# Fitting a minibinder to endoribonuclease YbeY

This site on endoribonuclease YbeY from Chloroflexota mixes aromatic rings with amides and charged groups. A binder has to cover oily surfaces while offering partners to any polar atoms it shields from water. Nothing here is measured: every structure and effect is a prediction.

Target sequence, possibly a single domain: MKNNIHIDIEENFLKEINKESLTVCAYEALSIGSNSLCSDSISVSITNSEIIKDLNKKYLNNDYATDVLAFPNDLSWNEGIKESFLEDNFNDNGYLGDVFISFEKIIEQSKIYSLSPELELNIILSHGILHLLGYDHYDDNSKNEMDNLTVKVIENLKLDHKKAKISLGSRNE

Starting minibinder, 71 residues: SEEEEAEALMDEVLELAKEVVEGKREPEEVVEELEVLAEEQEDPILMLNVQQMINRILVRDGRPPRRVKLR

Here is the predicted structure of the unmutated complex.
């Protein structure tokens, strides 16, 4: 599944982020979350909190910055485009949607949770991708499933999955 | 009003997408026009709507998605 993942990183953060490593993380999350080799395409944007805050306010009617937003390629968020046209012509085309991550929040959270920024970023990217695949945190069972998949991604990346598991278990969403 | 401007934009975006689907225009030409429309928007949600249509068209044409820059 070559080049299924497009990552755009704001210039201010380029020196702090290994794009190739993030691409591998995104690929692992897609593979593990779909329980198969995934050919689906996604777009990931590592950006600042002001852009995320603007998106969150206008899309979810929340007036605060968050670490990650996921915008599925479906009609649940898209206004002004008729559902039948999209279903008839773009259904099953392989584009899952977009993930936006605030790098400023990643740095803040890495300090709060005593994780490296790299580990925190991979956790949050995995979280965003699992949301595109339809996972959620609505109850304890769905949270546990999503956390377990995230820990498995971290383990496959050869990162500190034990730290990730402890940290995720302590987070409320 | 803002609502009328957003509706006009999305109507234009839909018409461009229909032209690609109907084979009347090349995907590359329409994507270039959609990129201009996205860059003209100050509202990040409208920019994202247009960017997602660009990516729908690209992926349908067998190409990888790309990102229209949000400012």
């Amino acid at each position: 599944m070559k080049n299924n993942i497009h990552i755009d990183i704001e210039e201010n953060f380029l020196k702090e982020i290994n794009k190739e490593s993030l691409t591998v993380c995104a690929y692992e999350a897609l593979s593990i979350g779909s329980n198969s080799l995934c050919s689906d395409s996604i777009s990931v944007s590592i950006t600042n909190s002001e852009i995320i805050k603007d998106l969150n306010k206008k899309y979810l009617n929340n007036d605060y910055a968050t670490d990650v937003l996921a915008f599925p390629n479906d009609l649940s968020w898209n206004e002004g485009i008729k559902e039948s046209f999209l279903e008839d012509n773009f259904n099953d085309n392989g584009y899952l949607g977009d993930v936006f991550i605030s790098f400023e929040k990643i740095i803040e959270q890495s300090k709060i949770y005593s994780l490296s920024p790299e580990l925190e970023l991979n956790i949050i990217l995995s979280h965003g991708i699992l949301h595109l695949l339809g996972y959620d945190h609505y109850d304890d069972n769905s949270k546990n499933e999503m956390d377990n998949l995230t820990v498995k991604v971290i383990e496959n990346l050869k990162l500190d999955h034990k730290k990730a598991k402890i940290s995720l278990g302590s987070r409320n969403e | 009003s803002e609502e009328e401007e957003a509706e006009a934009l999305m109507d234009e975006v839909l018409e461009l997408a229909k032209e690609v689907v109907e084979g009347k225009r090349e995907p590359e030409e329409v994507v270039e026009e959609l990129e201009v429309l996205a860059e003209e928007q100050e509202d990040p949600i409208l920019m994202l709507n247009v960017q997602q249509m660009i990516n729908r068209i690209l992926v349908r044409d067998g190409r990888p998605p790309r990102r229209v820059k949000l400012r």

Every swap is in the binder. Each variant is compared with its parent sequence, the best design up to that point.

## K18→P + I45→V + R56→Y

Does K18→P + I45→V + R56→Y help or hurt?

Result: It hurts predicted binding, and no reliable complex emerges. In the parent, K18 touches target F85, I45 meets target K58 and Y59, and R56 hydrogen-bonds to target N73 and N93. Proline may disrupt helix 1, but no swap is isolated.

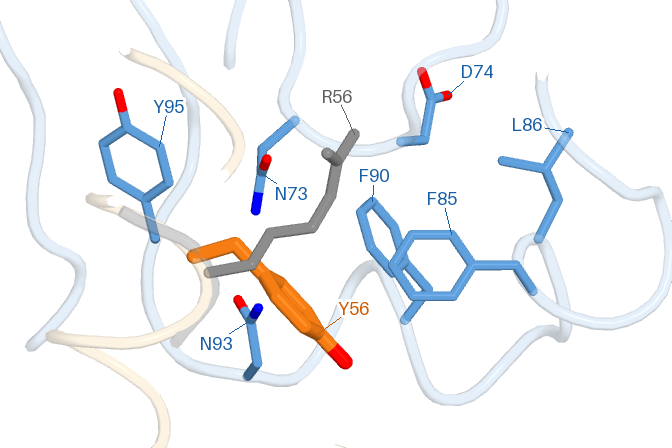
R56→Y near target N73, F90 and Y95, with the old side chain gray, the new one orange and target residues blue. These views use one predicted model apiece and draw its polar contacts as dashes; the text counts only contacts that most of the models share.

## R56→Q

Is the R56→Q variant a better or worse one to order?

Result: Worse; predicted binding drops and the placement is uncertain. From helix 3, R56 lies against target F90 and Y95 while making its hydrogen bonds. Shorter, uncharged glutamine probably cannot do both jobs.

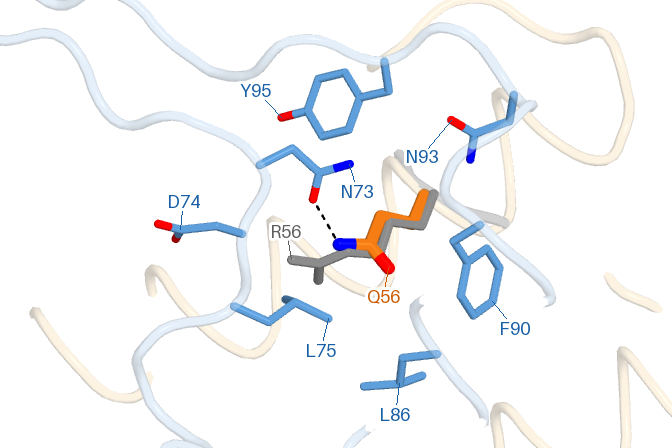
R56→Q near target N73, F90, N93 and Y95.

## R66→K

Would R66→K tighten or loosen the grip?

Result: Neither, the prediction suggests. This loop arginine only grazes target H6, and lysine grazes H6 and S43, so little seems at stake. The parent stays.

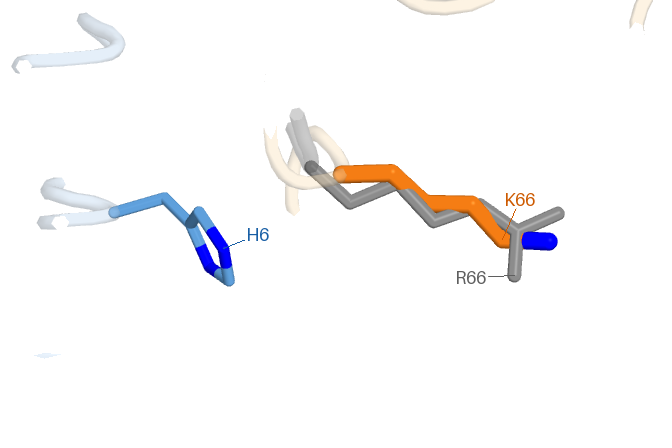
R66→K beside target H6.

## M10→A + K18→E + Q52→S

Is binding lost with M10→A + K18→E + Q52→S?

Result: Yes, predicted binding declines, with no dependable geometry. M10 and K18 originally touch target I81 and F85, while Q52 hydrogen-bonds to target W77, D98 and the F71 backbone. Serine may be too short for that network, though any of the swaps could contribute.

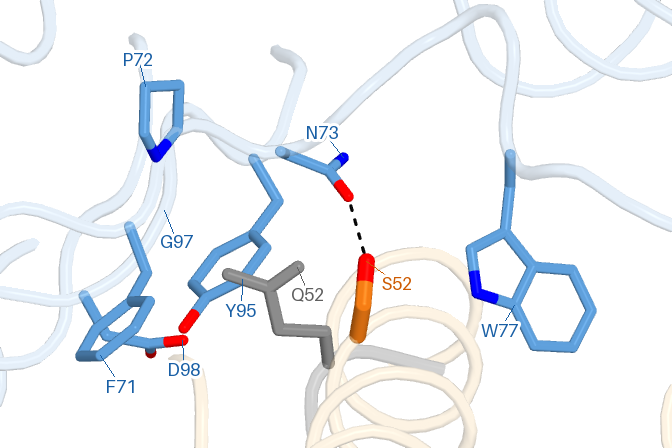
Q52→S near target F71, W77 and D98.

## L48→N + Q51→F + V59→M

Would L48→N + Q51→F + V59→M bind any differently from the parent?

Result: Yes, more weakly in the model, and its position is unresolved. In helix 3, L48 sits against target F71, W77 and F100, V59 covers target N93 through Y95, and Q51 has no lasting partner. The effects cannot be separated.

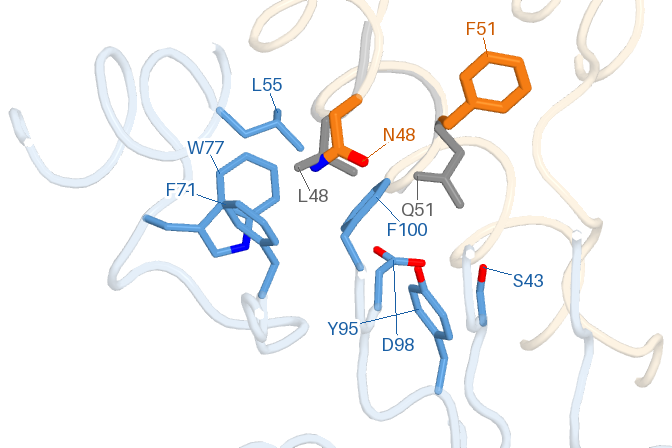
L48→N + Q51→F, overlaid on the parent's pose, near target F71, W77 and F100.

## L48→Q

Does L48→Q help or hurt?

Result: It helps predicted binding and becomes the parent. Glutamine gives up target W77 but keeps F71 and F100, and adds a hydrogen bond to target D98. It seems long enough to cover the rings and reach the carboxylate, which the shorter asparagine may not be. Elsewhere, binder N55 loses its hydrogen bond to target Y95.

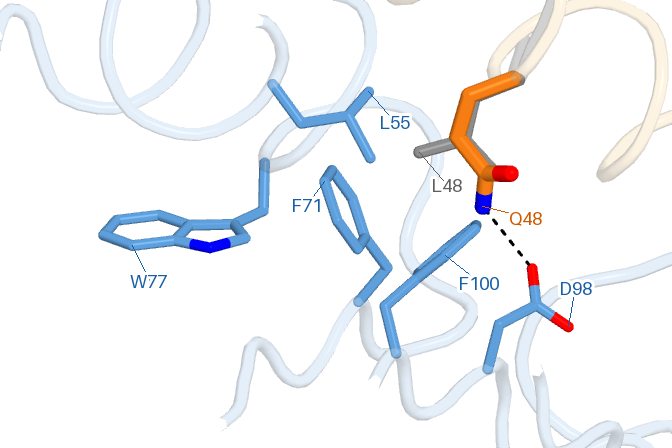
L48→Q near target F71, D98 and F100.

## V20→I + R60→P + P65→Y

Is V20→I + R60→P + P65→Y a better or worse variant to order?

Result: Much worse by prediction, with no trustworthy arrangement. In the parent, V20 makes no persistent contact, R60 rests on target F90, and loop residue P65 touches target S41. Proline in helix 3 is one plausible cause, since it lacks a backbone NH.

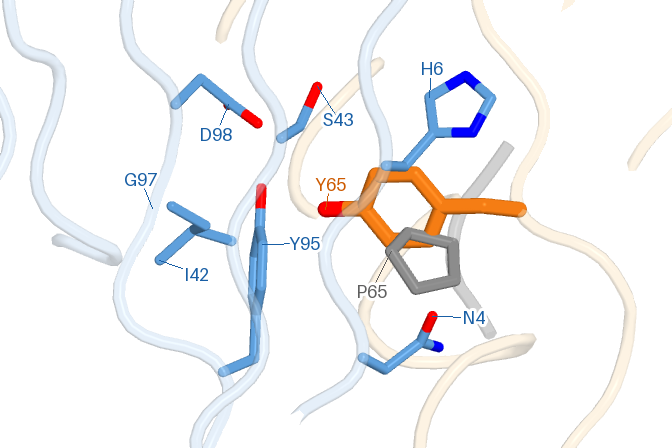
P65→Y near target H6, S43 and Y95.

## L14→I + N49→V + V59→S

Would L14→I + N49→V + V59→S tighten or loosen the grip?

Result: Loosen it, in the model. Position 14 trades target I81 for F85, and position 49 trades target E79 for W77. Serine 59 hydrogen-bonds to the target N93 backbone but leaves S41, G94 and Y95. Lost coverage may outweigh the new bond, though the swaps are tested together.

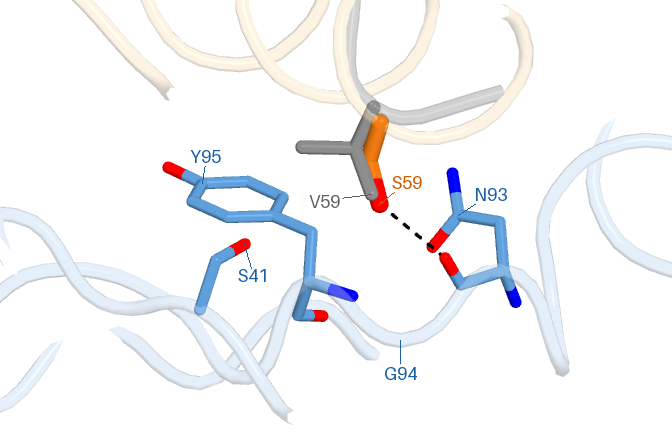
V59→S near target S41, N93, G94 and Y95.

## N55→H

Is binding lost with N55→H?

Result: Yes, predicted binding declines sharply, and the binder cannot be placed reliably. N55, in helix 3, lies against target Y95. A ring may be hard to accommodate in this parent, but the contacts do not show why.

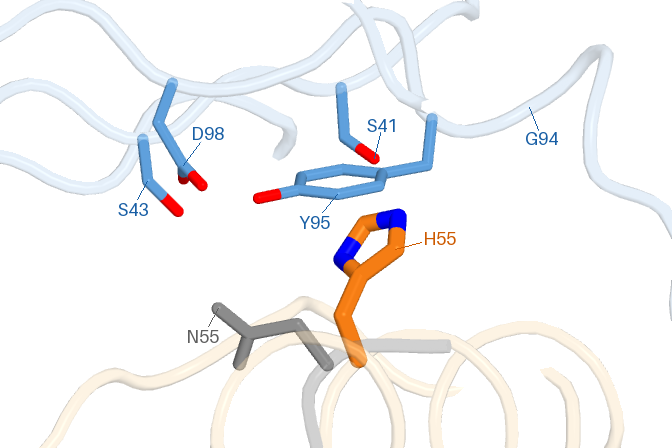
N55→H near target S41, S43 and Y95.

## N49→Q + Q51→N + N55→H

Would N49→Q + Q51→N + N55→H bind any differently from the parent?

Result: Yes, more strongly by prediction, and it becomes the parent. H55 keeps target Y95, adds I42 and S43, and hydrogen-bonds to S41. Position 49 moves from target E79 to W77, while 51 still lacks a regular partner. Since histidine alone scores so poorly, its effect evidently depends on one or both companion swaps.

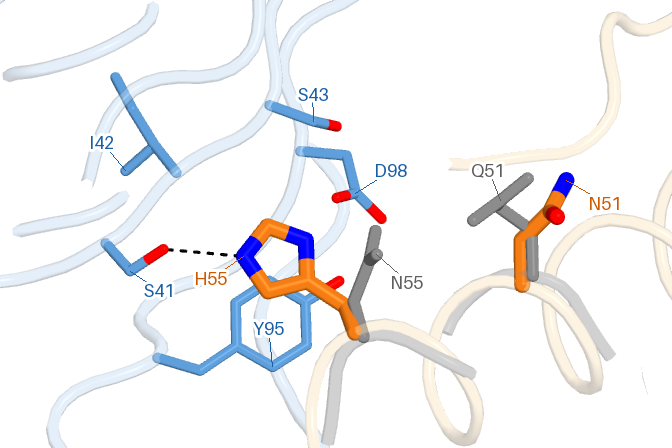
N55→H + Q51→N near target S41, I42, S43 and Y95.

## Q52→V + R56→K + V59→S

Does Q52→V + R56→K + V59→S help or hurt?

Result: It hurts predicted binding badly, leaving the docking uncertain. Q52 hydrogen-bonds to target F71, P72, Y95 and D98, which valine's side chain cannot do. Lysine lacks R56's flat guanidinium for bonding to target N73, and serine alters V59's contact with target N93. These losses may compound.

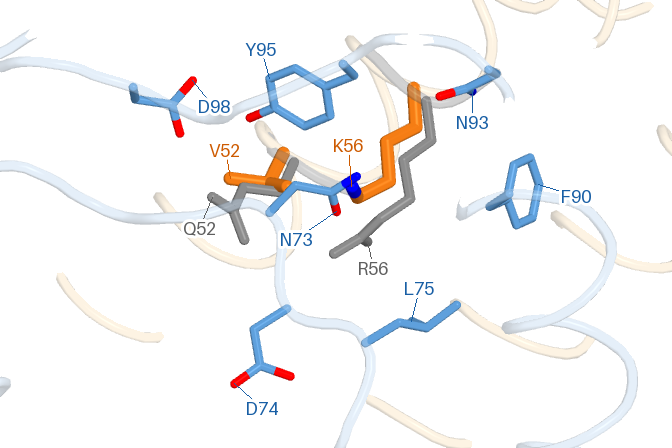
R56→K + Q52→V, overlaid on the parent's pose, near target N73, Y95 and D98.

## Q49→V + H55→F + K69→Y

Is Q49→V + H55→F + K69→Y a better or worse variant to order?

Result: Far worse; predicted binding drops and no credible complex forms. Q49 originally touches target W77. Phenylalanine cannot make H55's hydrogen bond to target S41, nor tyrosine K69's salt bridge to target D8, so lost polar pairing is a possible cause.

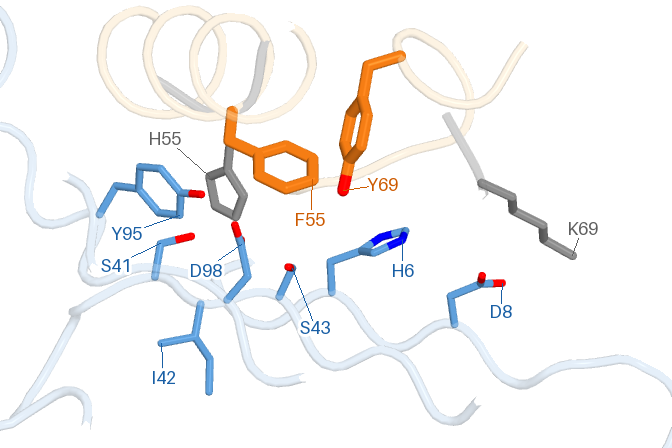
H55→F + K69→Y, overlaid on the parent's pose, near target D8, S41 and Y95.

## R60→E

Would R60→E tighten or loosen the grip?

Result: Loosen it greatly, in the model. Glutamate still touches target F90, but the binder shifts, and its L14, A17 and I45 leave target L86, F90 and K58 respectively. The target sequence around F90 is acidic, so charge repulsion may be involved.

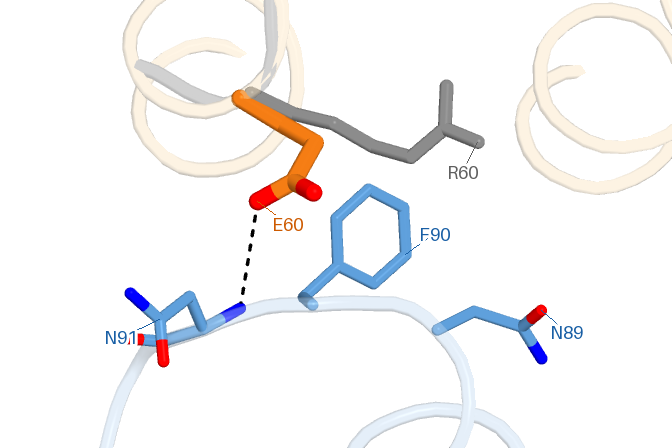
R60→E near target N89, F90 and N91, with the old binder overlaid on the new pose.

## P44→S + H55→N + K69→R

Is binding lost with P44→S + H55→N + K69→R?

Result: Yes, predicted binding falls steeply. Serine 44 keeps target L55 but loses D54 and K58. Asparagine 55 gains a hydrogen bond to target D98 but leaves S41 through S43. Arginine 69 only brushes target D8 and E10, without the salt bridge. The damage may be shared.

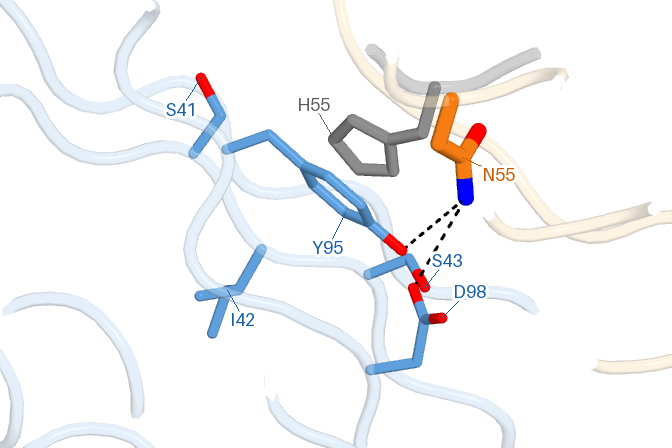
H55→N near target S41, S43, Y95 and D98.

## I45→F + Q52→S + R60→S

Would I45→F + Q52→S + R60→S bind any differently from the parent?

Result: Yes, far more weakly by prediction, with no settled placement. Phenylalanine could crowd I45's site against target K58, Y59 and F71. The serines may fall short of Q52's hydrogen-bond partners and R60's contact with target F90.

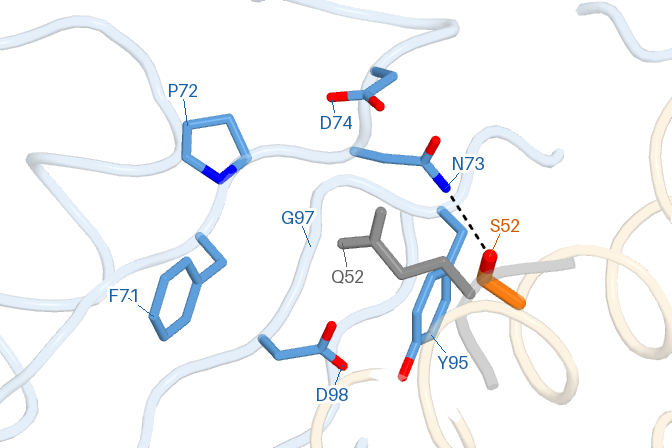
Q52→S near target F71, P72, Y95 and D98.

## V21→N

Does V21→N help or hurt?

Result: It hurts predicted binding severely, and the model finds no convincing fit. V21, in helix 1, nestles against target F85, N89 and F90. An amide probably pays to shed water between these rings without adequate compensation.

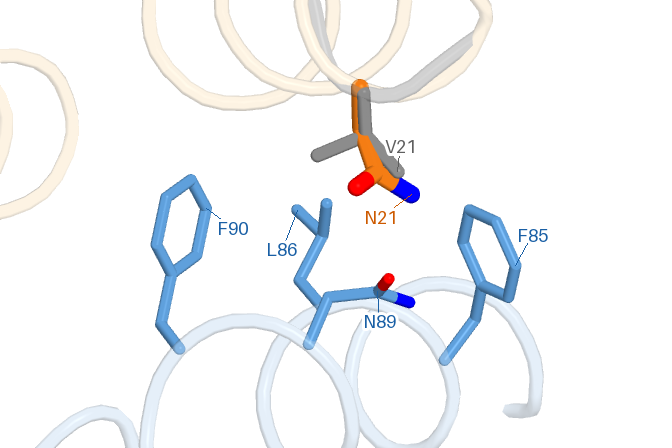
V21→N, overlaid on the parent's pose, near target F85, N89 and F90.

## Q49→E + R63→Q + K69→H

Is Q49→E + R63→Q + K69→H a better or worse variant to order?

Result: Better; predicted binding improves and the swaps are kept. E49 leaves target W77 and hydrogen-bonds to N78, despite the like charge of nearby E79. H69 replaces the salt bridge to target D8 with a hydrogen bond and also touches E10. Position 63 has no stable contact either way. The new bonds may help, but none is isolated.

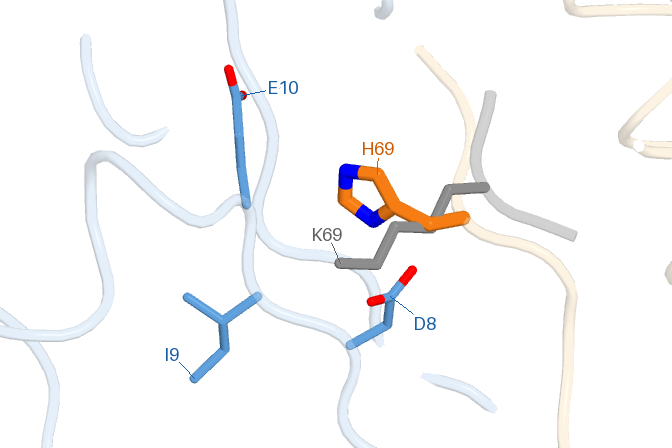
K69→H beside target D8, I9 and E10.

## What this target wants

The best design carries L48→Q + N49→E + Q51→N + N55→H + R63→Q + K69→H. It is predicted to bind far better than the start, with a confidently modelled interface.

Final sequence: SEEEEAEALMDEVLELAKEVVEGKREPEEVVEELEVLAEEQEDPILMQEVNQMIHRILVRDGQPPRRVHLR

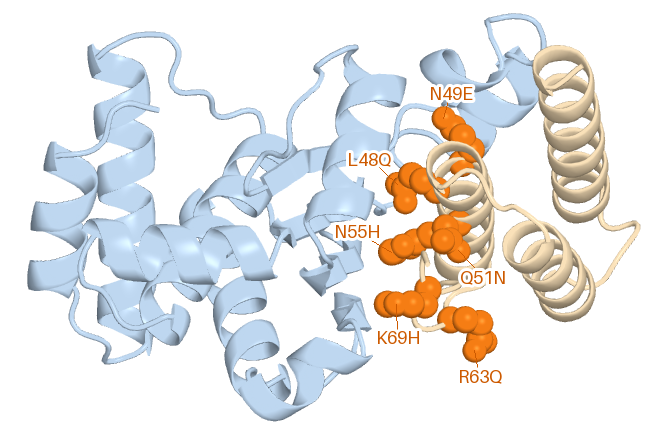
The final complex, with the target pale blue, the binder pale orange and changed side chains as orange spheres.

The predictions favor a nonpolar binder residue at 21 against target F85 and F90, and long side chains with polar tips along helix 3. Single swaps support Q48, which covers target rings and bonds to D98, and arginines at 56 and 60 beside target F90. Binder Q52 holds a hydrogen-bond network, though its importance is inferred only from combined swaps.

Binder H55 is favored only alongside its companion swaps, while E49 and H69 are supported as part of a group. At the interface's edges, binder I45 and L70 supply nonpolar contact, and D43 and R67 form salt bridges with target K58 and D98.

The predictions argue against an amide at 21, glutamine at 56 and an acid at 60, and more tentatively against shortening Q52 or introducing prolines within the helices.